# Substitutions in a nanobody against Paenibacillus UPF0102 protein UB51_13115

Target: MNGQMHNNTRKQKGAAAEEAAALHLIAEGYHILDRNWRCRSGELDIVACKDDVIVIVEVRSRTGNTTQFGTPAESVNARKMSQVRKTAEVYLYYKQIETQTIRFDVMAVNLNKELTVLKMEHILDAF

Starting nanobody, numbered sequentially along the chain: EVQLVESGGGVVQPGGSLRLSCVASRIDFSKIIMAWYRQTPGNQRDWLATISETGSTLYADSVKGRFTVSRDNAKNTVYLQMNSLRPEDTALYYCRDGYRGYWGQGTLVTVSS

Predicted complex (target, then binder):
């Protein structure tokens, strides 16, 4: 963790981004089946549902404005994608959900230093 | 199963205020995000406001600054305070749980002179 001197800012940033993502998903017509669901395979940030489609939403956050020149890739790499897919399979098994349709999305959240949302982008079918 | 019961609707003049209530039962309300919607005849239900389990809120632009969502977890109740009401706010108002997506029966608000 990057320093307790930041008043648990990393943990607070993650929680703020996930809360903002959940509020936004509800505004878009989803409902939230689970948040921060864990098993030995990994963790699912948000499990949502809309129109009988189960949607696993990976929440990615960053602080500050997006620059036009510095675009460090904060993408979901292949290892993370595989972990999330495997964890989702475990989730569906434990919840006894037999669906043919599951989707994996990313919610990208830009926060200021006060953890106010500056921008949010919901990327459907991200992986 | 979740049950949601809205109340507090009625007839009010333009510029007036109303407070709607939605009581939830058979759910762990303190952990559930709640939302308010409204519907006019012939239209889809429009999202108005959402409140998280911790009290964080989000509003549709059409009601921002006039409507306030709040919750009382001890009473399993979410509220919608509606101020500066306009005739276009006339609608059937619904709450919706953010967990299973159940709807209440709705409560009618009529804004007319």
């Amino acid at each position: 963790m990057n320093g307790q001197m930041h008043n648990n800012t990393r943990k607070q940033k993650g929680a703020a981004a996930e809360e903002a993502a959940a509020l936004h998903l509800i505004a878009e017509g989803y409902h939230i089946l689970d948040r921060n669901w864990r098993c030995r395979s990994g963790e699912l940030d948000i499990v949502a549902c809309k129109d009988d489609v189960i949607v696993i939403v990976e929440v990615r956050s960053r602080t500050g404005n997006t620059t036009q020149f510095g675009t460090p890739a904060e993408s979901v790499n292949a290892r993370k994608m595989s972990q999330v897919r495997k964890t989702a399979e475990v989730y569906l098994y434990y919840k006894q959900i037999e669906t043919q349709t599951i989707r994996f999305d990313v919610m990208a959240v830009n926060l200021n230093k006060e953890l106010t949302v500056l921008k949010m982008e919901h990327i459907l079918d991200a992986f | 199963e979740v049950q949601l019961v809205e109340s507090g609707g009625g007839v009010v003049q333009p510029g007036g205020s109303l407070r709607l209530s939605c009581v939830a039962s058979r759910i762990d309300f303190s952990k559930i995000i709640m939302a308010w919607y409204r519907q006019t005849p012939g239209n889809q239900r429009d999202w108005l406001a959402t409140i998280s389990e911790t009290g964080s809120t989000l509003y549709a632009d059409s009601v921002k600054g006039r409507f306030t969502v709040s919750r009382d977890n001890a009473k399993n109740t979410v509220y919608l305070q509606m101020n500066s009401l306009r005739p276009e706010d006339t609608a059937l108002y619904y709450c919706r749980d953010g967990y299973r997506g159940y709807w209440g029966q709705g409560t009618l608000v009529t804004v007319s002179s």

All structures and effects on binding described here were computed by structure prediction, and none was measured.

## Mutant 1

S52->R + S56->L replaced two CDR2 serines that hydrogen-bonded to E19, on a target helix. Modelled with the target, the mutant was seemingly a far weaker binder than the starting design, our first reference. It found no reliable pose. Arginine might suit a glutamate, but S52 lay directly against E19, probably leaving little room, and leucine could not hydrogen-bond through its side chain.

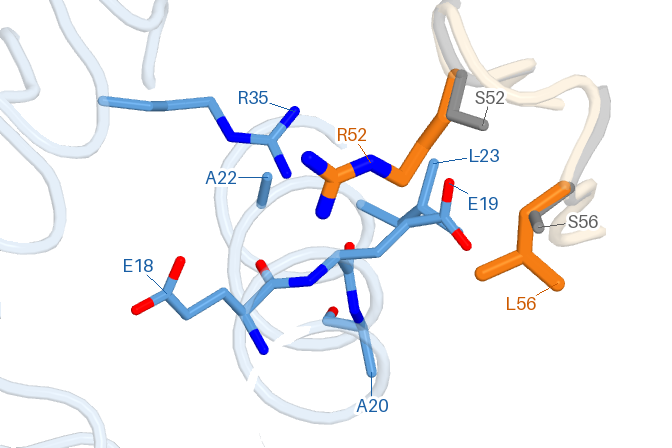
S52->R + S56->L on the reference pose near target E19, A22 and L23, with old side chains gray, new ones orange and target residues blue. Throughout, dashed lines are the polar contacts of just the one model drawn; the text goes by what most predictions agree on, which may be fewer bonds.

## Mutant 2

Y99->K + R100->E altered CDR3, where Y99 rested against target L33 and R100 grazed target H31. One would expect this mutant to bind more tightly, and it became the reference. K99 hydrogen-bonded to the L33 backbone, while E100 remained peripheral. A polar partner may suit this strand's exposed backbone, although either substitution could have been responsible.

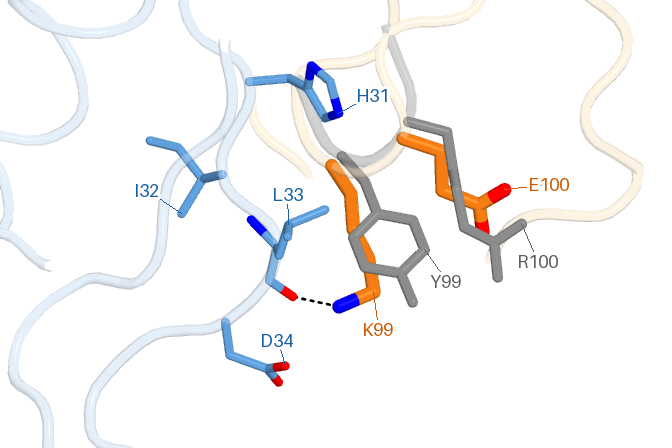
Y99->K + R100->E beside target H31, I32 and L33.

## Mutant 3

T50->W + S56->I + K99->Y affected T50's packing on target L23 and I26, S56's bond to E19 and K99's bond to the L33 backbone. Introducing them sharply decreased the predicted affinity, and the placement became uncertain. Tyrosine had already been accommodated at 99, so I suspected CDR2, particularly a tryptophan forced into a threonine's space.

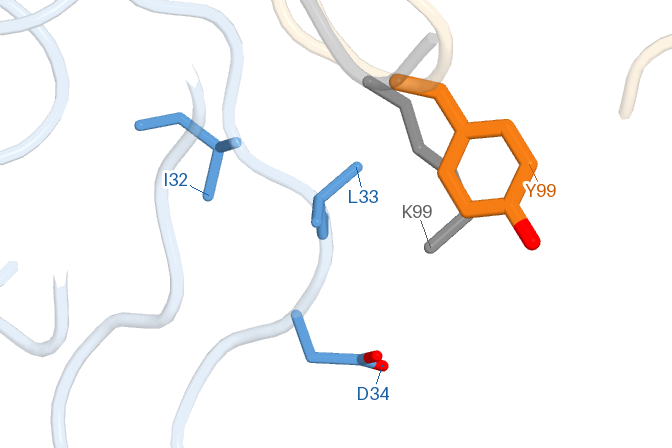
K99->Y on the reference pose, near target I32, L33 and D34.

## Mutant 4

T54->S + G98->S + K99->D changed a CDR2 partner of target E19 and the CDR3 residues bonded to the backbone of target I32 and L33. The modelled mutant appeared to be a much weaker binder, without a dependable pose. S54 retained a hydroxyl, making CDR3 the likelier cause; an aspartate at 99 might have been repelled by nearby target D34.

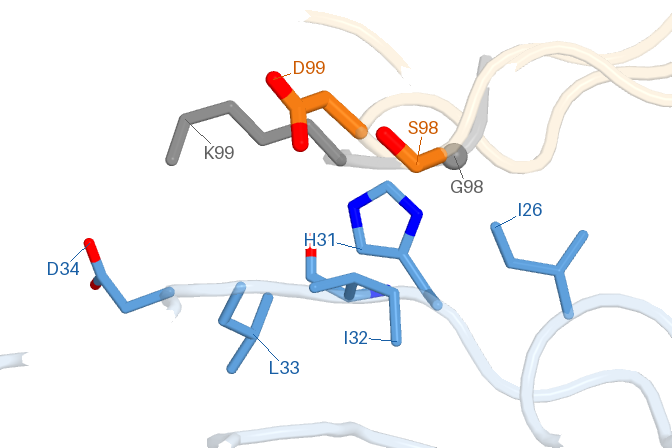
G98->S + K99->D beside target H31, I32, L33 and D34.

## Mutant 5

T50->A + T54->S + S56->R replaced the threonine against target L23 and I26 and two hydroxyl-bearing partners of E19. One would expect tighter binding from this mutant, which became the reference.

R56 formed a salt bridge with E19, lay along target A20 and L23, and hydrogen-bonded to the backbone of L115 in a target loop. S54 bonded to E19 through both side chain and backbone, while A50 only brushed the helix. Binder Y37 and R96 lost their bonds to the target backbone, with R96 turning to H31. Arginine's combination of charge and a long aliphatic stem plausibly helped, but its contribution was not isolated.

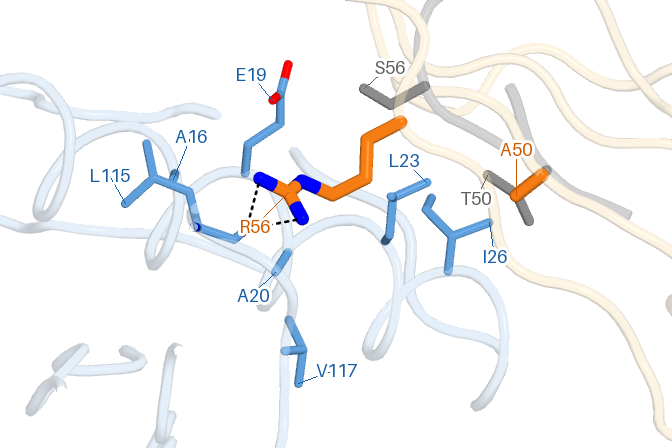
S56->R + T50->A near target E19, A20, L23, I26 and L115.

## Mutant 6

R96->N + K99->N shortened the CDR3 residues bonded to target H31 and the L33 backbone. Introducing them left the predicted affinity about unchanged, so the reference stayed. Both bonds disappeared, as did S54's backbone bond to E19, but binder G98 and E100 now hydrogen-bonded to H31. The loop apparently compensated by engaging the strand differently.

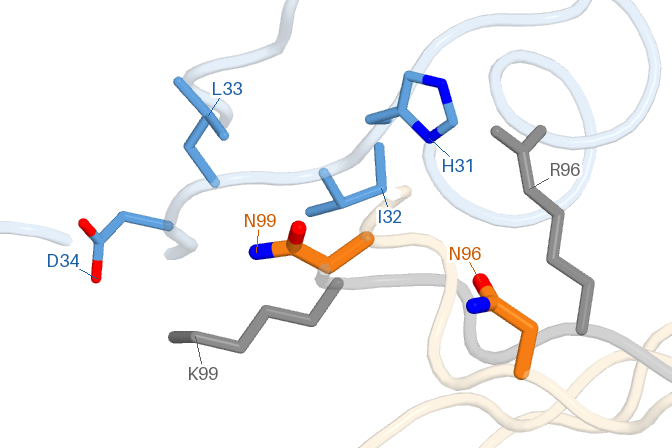
R96->N + K99->N near target H31, I32 and L33.

## Mutant 7

S54->T + R56->P changed two partners of target E19, including the arginine that also reached A20, L23 and L115. In the model, this mutant was seemingly little different as a binder, and it was not kept. T54 still hydrogen-bonded to E19 and P56 packed against it, while R96 lost its bond to H31. The salt bridge thus looked dispensable, perhaps because proline offered packing and a stiffer loop.

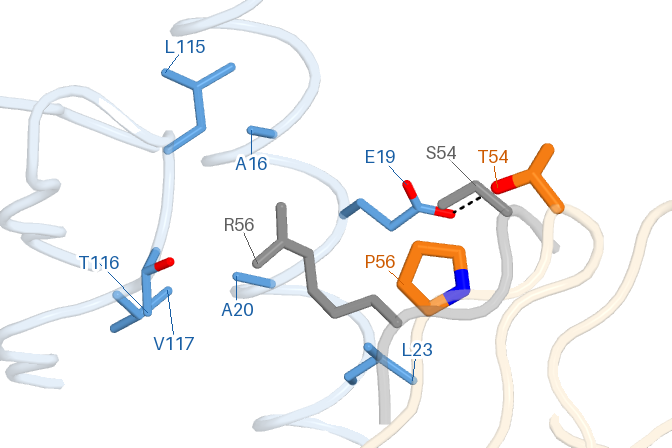
S54->T + R56->P near target E19, A20, L23 and L115.

## Mutant 8

R56->H + L58->A replaced the salt-bridging arginine and a CDR2 leucine that rested on target L23. One would expect this mutant to bind far more weakly than the reference. H56 hydrogen-bonded to E19, but A58 made no lasting contact, and R96 again let go of H31. Since losing the arginine had been tolerated in mutant 7, the likelier problem was uncovering hydrophobic L23 at both positions together.

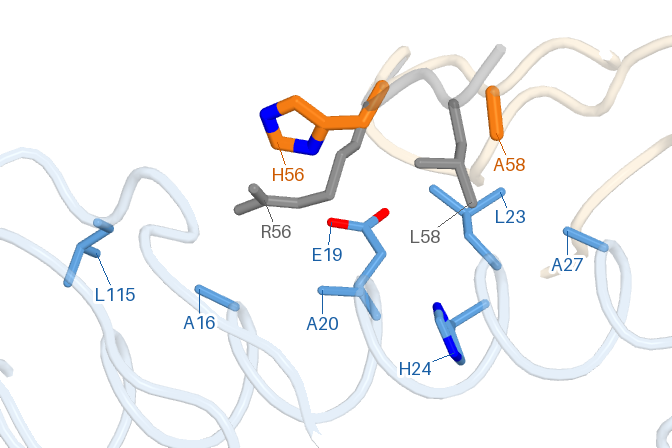
R56->H + L58->A beside target E19, L23, H24 and A27.

## Mutant 9

G98->D + G101->R added side chains to CDR3, where G98 paired with the backbone of target I32 and G101 skimmed H31. Predicted affinity was essentially unchanged, as was the reference. D98 preserved the backbone pairing and packed on I32, and R101 leaned on H31. These gains may have been offset by lost hydrogen bonds from binder S54's backbone, R96 and K99. Glycine was evidently not obligatory at 98.

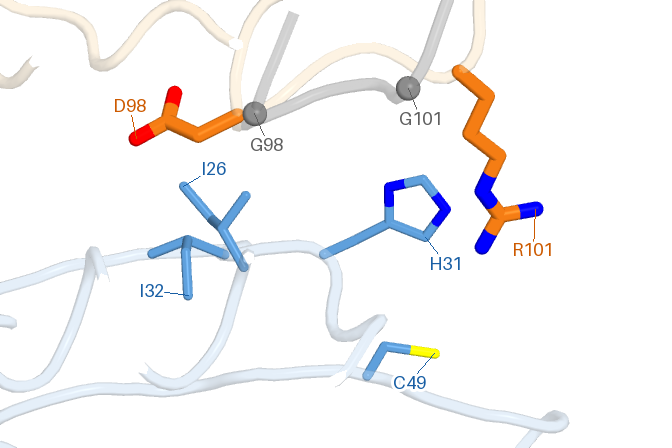
G98->D + G101->R near target I26, H31 and I32.

## Mutant 10

I33->V + E53->R + G98->R touched all three CDRs. Binder I33 covered target A22, L23 and I26; E53 sat against the like-charged E19 but salt-bridged to target R35; and G98 paired with I32. The modelled mutant looked a far weaker binder and had no credible pose. Reversing the charge at 53 may have created repulsion with R35, although reduced packing at 33 or crowding at 98 could also have contributed.

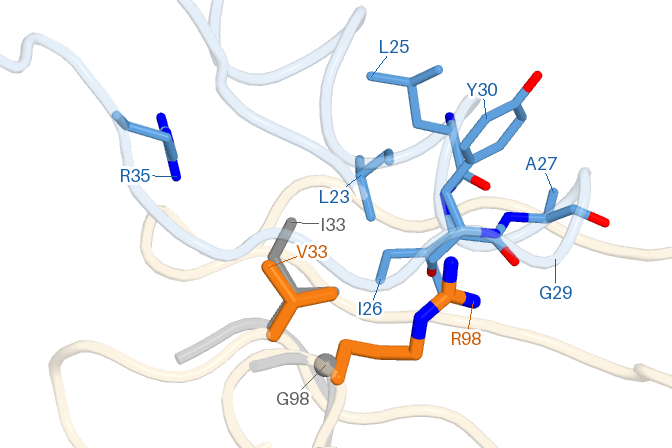
I33->V + G98->R on the reference pose, near target L23, I26 and R35.

## Mutant 11

T57->V + E100->Y changed two marginal positions, which only grazed target L23 and H31, respectively. One would expect this mutant to bind more tightly, and it took over as the reference. V57 made no persistent contact and Y100 stayed marginal, so their own contacts did not explain the gain. Elsewhere, binder A50 settled against I26, R56 against E19 and K99 against L33, while R56 left A20 and S54 lost its backbone bond. The benefit may have been indirect.

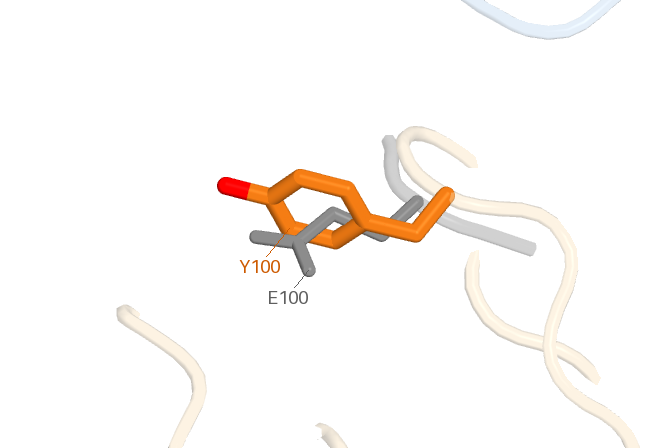
E100->Y, with no target residue close enough to be drawn.

## Mutant 12

S52->R + G98->I + Y100->M replaced the serine against target E19 and L23, the glycine paired with I32, and the tyrosine beside H31. Introducing them greatly reduced the predicted affinity and left the pose unresolved. Arginine at 52 had now twice accompanied this result, consistent with a cramped site, though branched isoleucine at 98 might also have disturbed the backbone pairing.

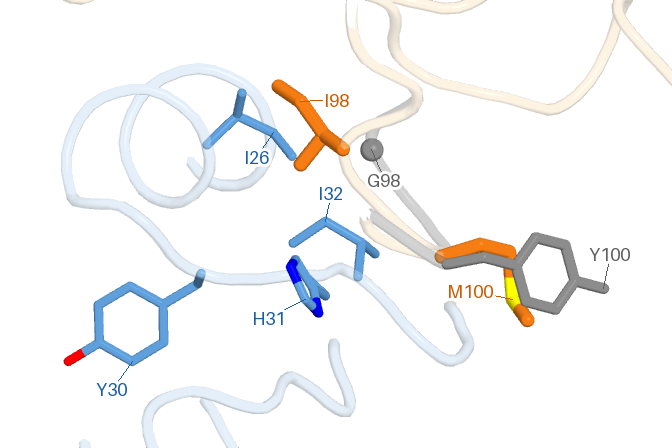
G98->I + Y100->M on the reference pose, near target I26, H31 and I32.

## Mutant 13

I33->N + R96->S replaced the CDR1 isoleucine on target A22, L23 and I26 and the arginine bonded to H31. The mutant was seemingly a much weaker binder in the model, which could not place it with confidence. R96 had been expendable in mutant 6, so the more probable cause was a polar amide facing the helix's hydrophobic patch.

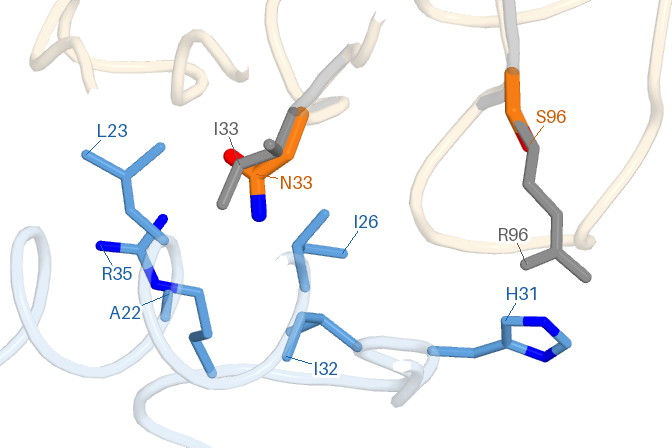
I33->N + R96->S on the reference pose, near target A22, L23, I26 and H31.

## Mutant 14

I33->K + R96->L + K99->R changed those same two positions, along with the lysine resting on target L33. One would expect far weaker binding than with the reference, and no convincing complex emerged. Burying a charge against A22, L23 and I26 was probably costly, though the CDR3 substitutions could have added to the loss.

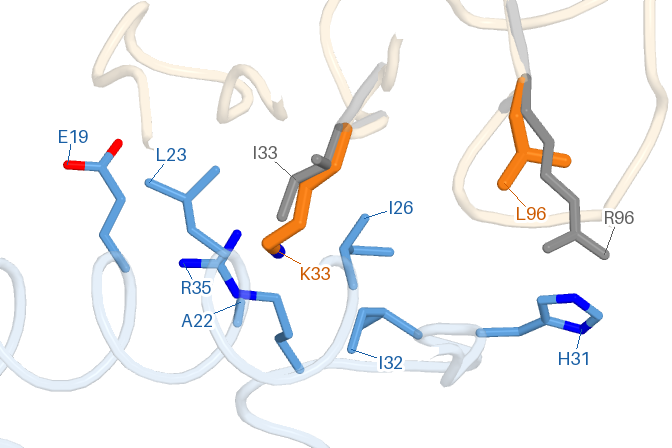
I33->K + R96->L on the reference pose, near target A22, L23, I26 and H31.

## Mutant 15

I33->V + Y100->H trimmed the isoleucine spanning target A22, L23 and I26 and exchanged the ring that grazed H31. Introducing them decreased the predicted affinity. V33 reached only I26, H100 remained peripheral, and R56 no longer packed on E19. The patch appeared sensitive to the loss of even one carbon, although H100 could have shared responsibility.

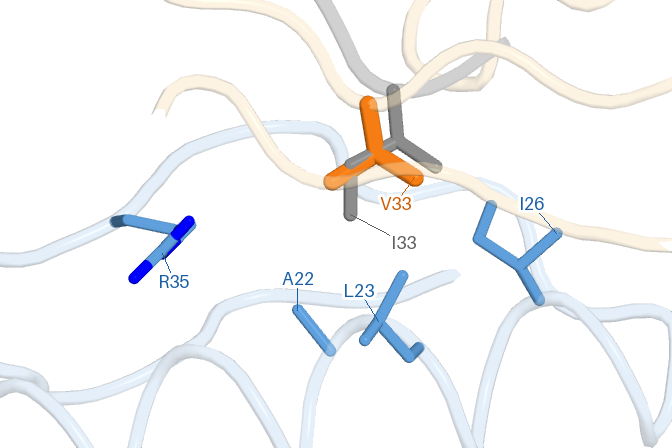
I33->V beside target A22, L23 and I26.

## Mutant 16

R96->H + K99->V + Y100->T altered CDR3's bond to target H31, its packing on L33 and its glancing contact with H31. The modelled mutant appeared to be a far weaker binder. H96 and V99 scarcely reached the strand, and T100 had no stable contact. R56 regained A20, but binder I33 came off L23 and A50 off I26, suggesting that a looser CDR3 had also unsettled the packing on the helix.

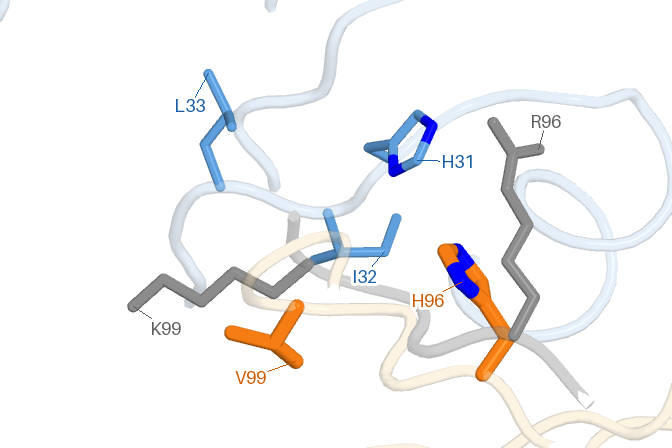
R96->H + K99->V near target H31, I32 and L33.

## Mutant 17

A50->M + G101->Q enlarged the alanine against target I26 and the glycine skimming H31. One would expect this mutant to bind much more weakly, and its orientation was poorly defined. Position 101 had accepted arginine, so methionine at 50 was the stronger suspect. Like tryptophan, it probably exceeded a space that accommodated alanine or threonine.

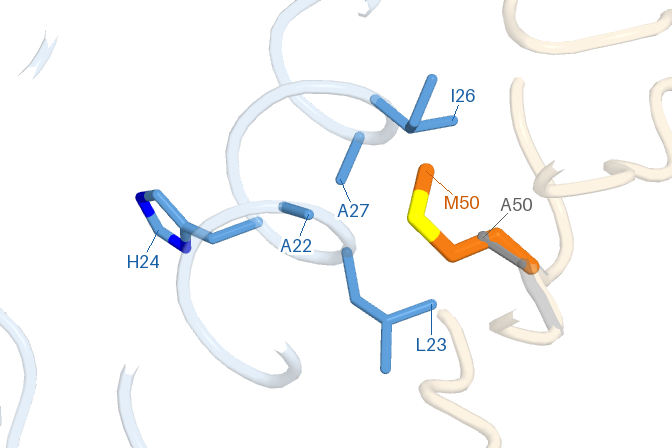
A50->M on the reference pose, near target L23, I26 and A27.

## Mutant 18

S54->F + R96->L removed side chains that hydrogen-bonded to target E19 and H31. Introducing them left the predicted affinity roughly the same, and the reference was retained. F54 only brushed E19, and L96 made no sustained contact. Binder E53 was no longer close to E19, and relief of that repulsion may have balanced the lost bonds.

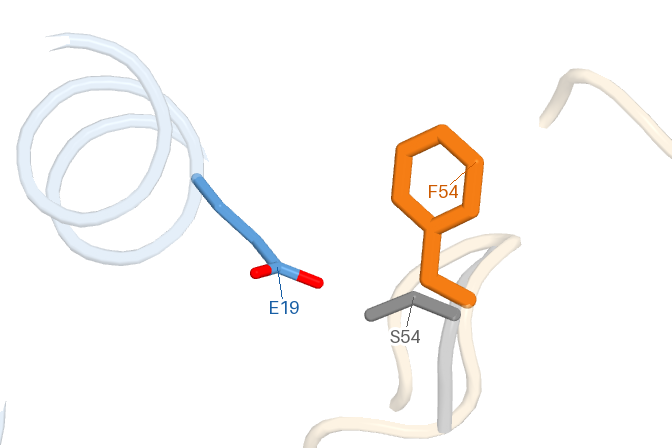
S54->F beside target E19.

## What the target wants from a binder

Mutant 11 was the best design, with a confidently modelled interface and far stronger predicted binding than the start. It carried T50->A, T54->S, S56->R, T57->V, Y99->K and R100->Y.

Final nanobody: EVQLVESGGGVVQPGGSLRLSCVASRIDFSKIIMAWYRQTPGNQRDWLAAISESGRVLYADSVKGRFTVSRDNAKNTVYLQMNSLRPEDTALYYCRDGKYGYWGQGTLVTVSS

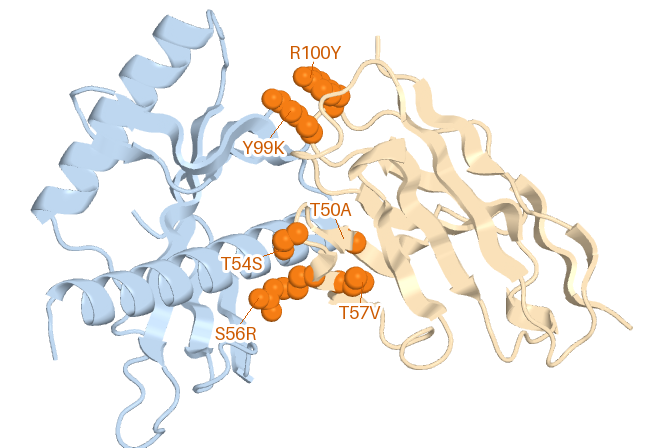
The final complex, with the target pale blue, the binder pale orange and side chains differing from the start as orange spheres.

Because substitutions were always combined, individual preferences remain inferences. The predictions favored hydrophobic cover for the target helix from A22 to A27: isoleucine at binder position 33, leucine at 58, a small residue at 50, and framework W47 against A27.

Around target E19, they favored a small hydrogen-bonding serine at 52 and a residue at 56 able to pack against the helix, either salt-bridging arginine or proline. Position 54 was more permissive. Binder E53 paired with target R35, at the possible cost of lying near E19.

Along the target strand, the favored designs kept the backbone of binder residue 98, whether glycine or aspartate, paired with I32. Lysine at 99 suited L33, but neither it nor R96 was indispensable.

The predictions argued against polar, charged or shorter residues at 33, bulk at 50 or 52, charge reversal at 53, uncovering target L23, and stripping CDR3 of its strand contacts without supplying others.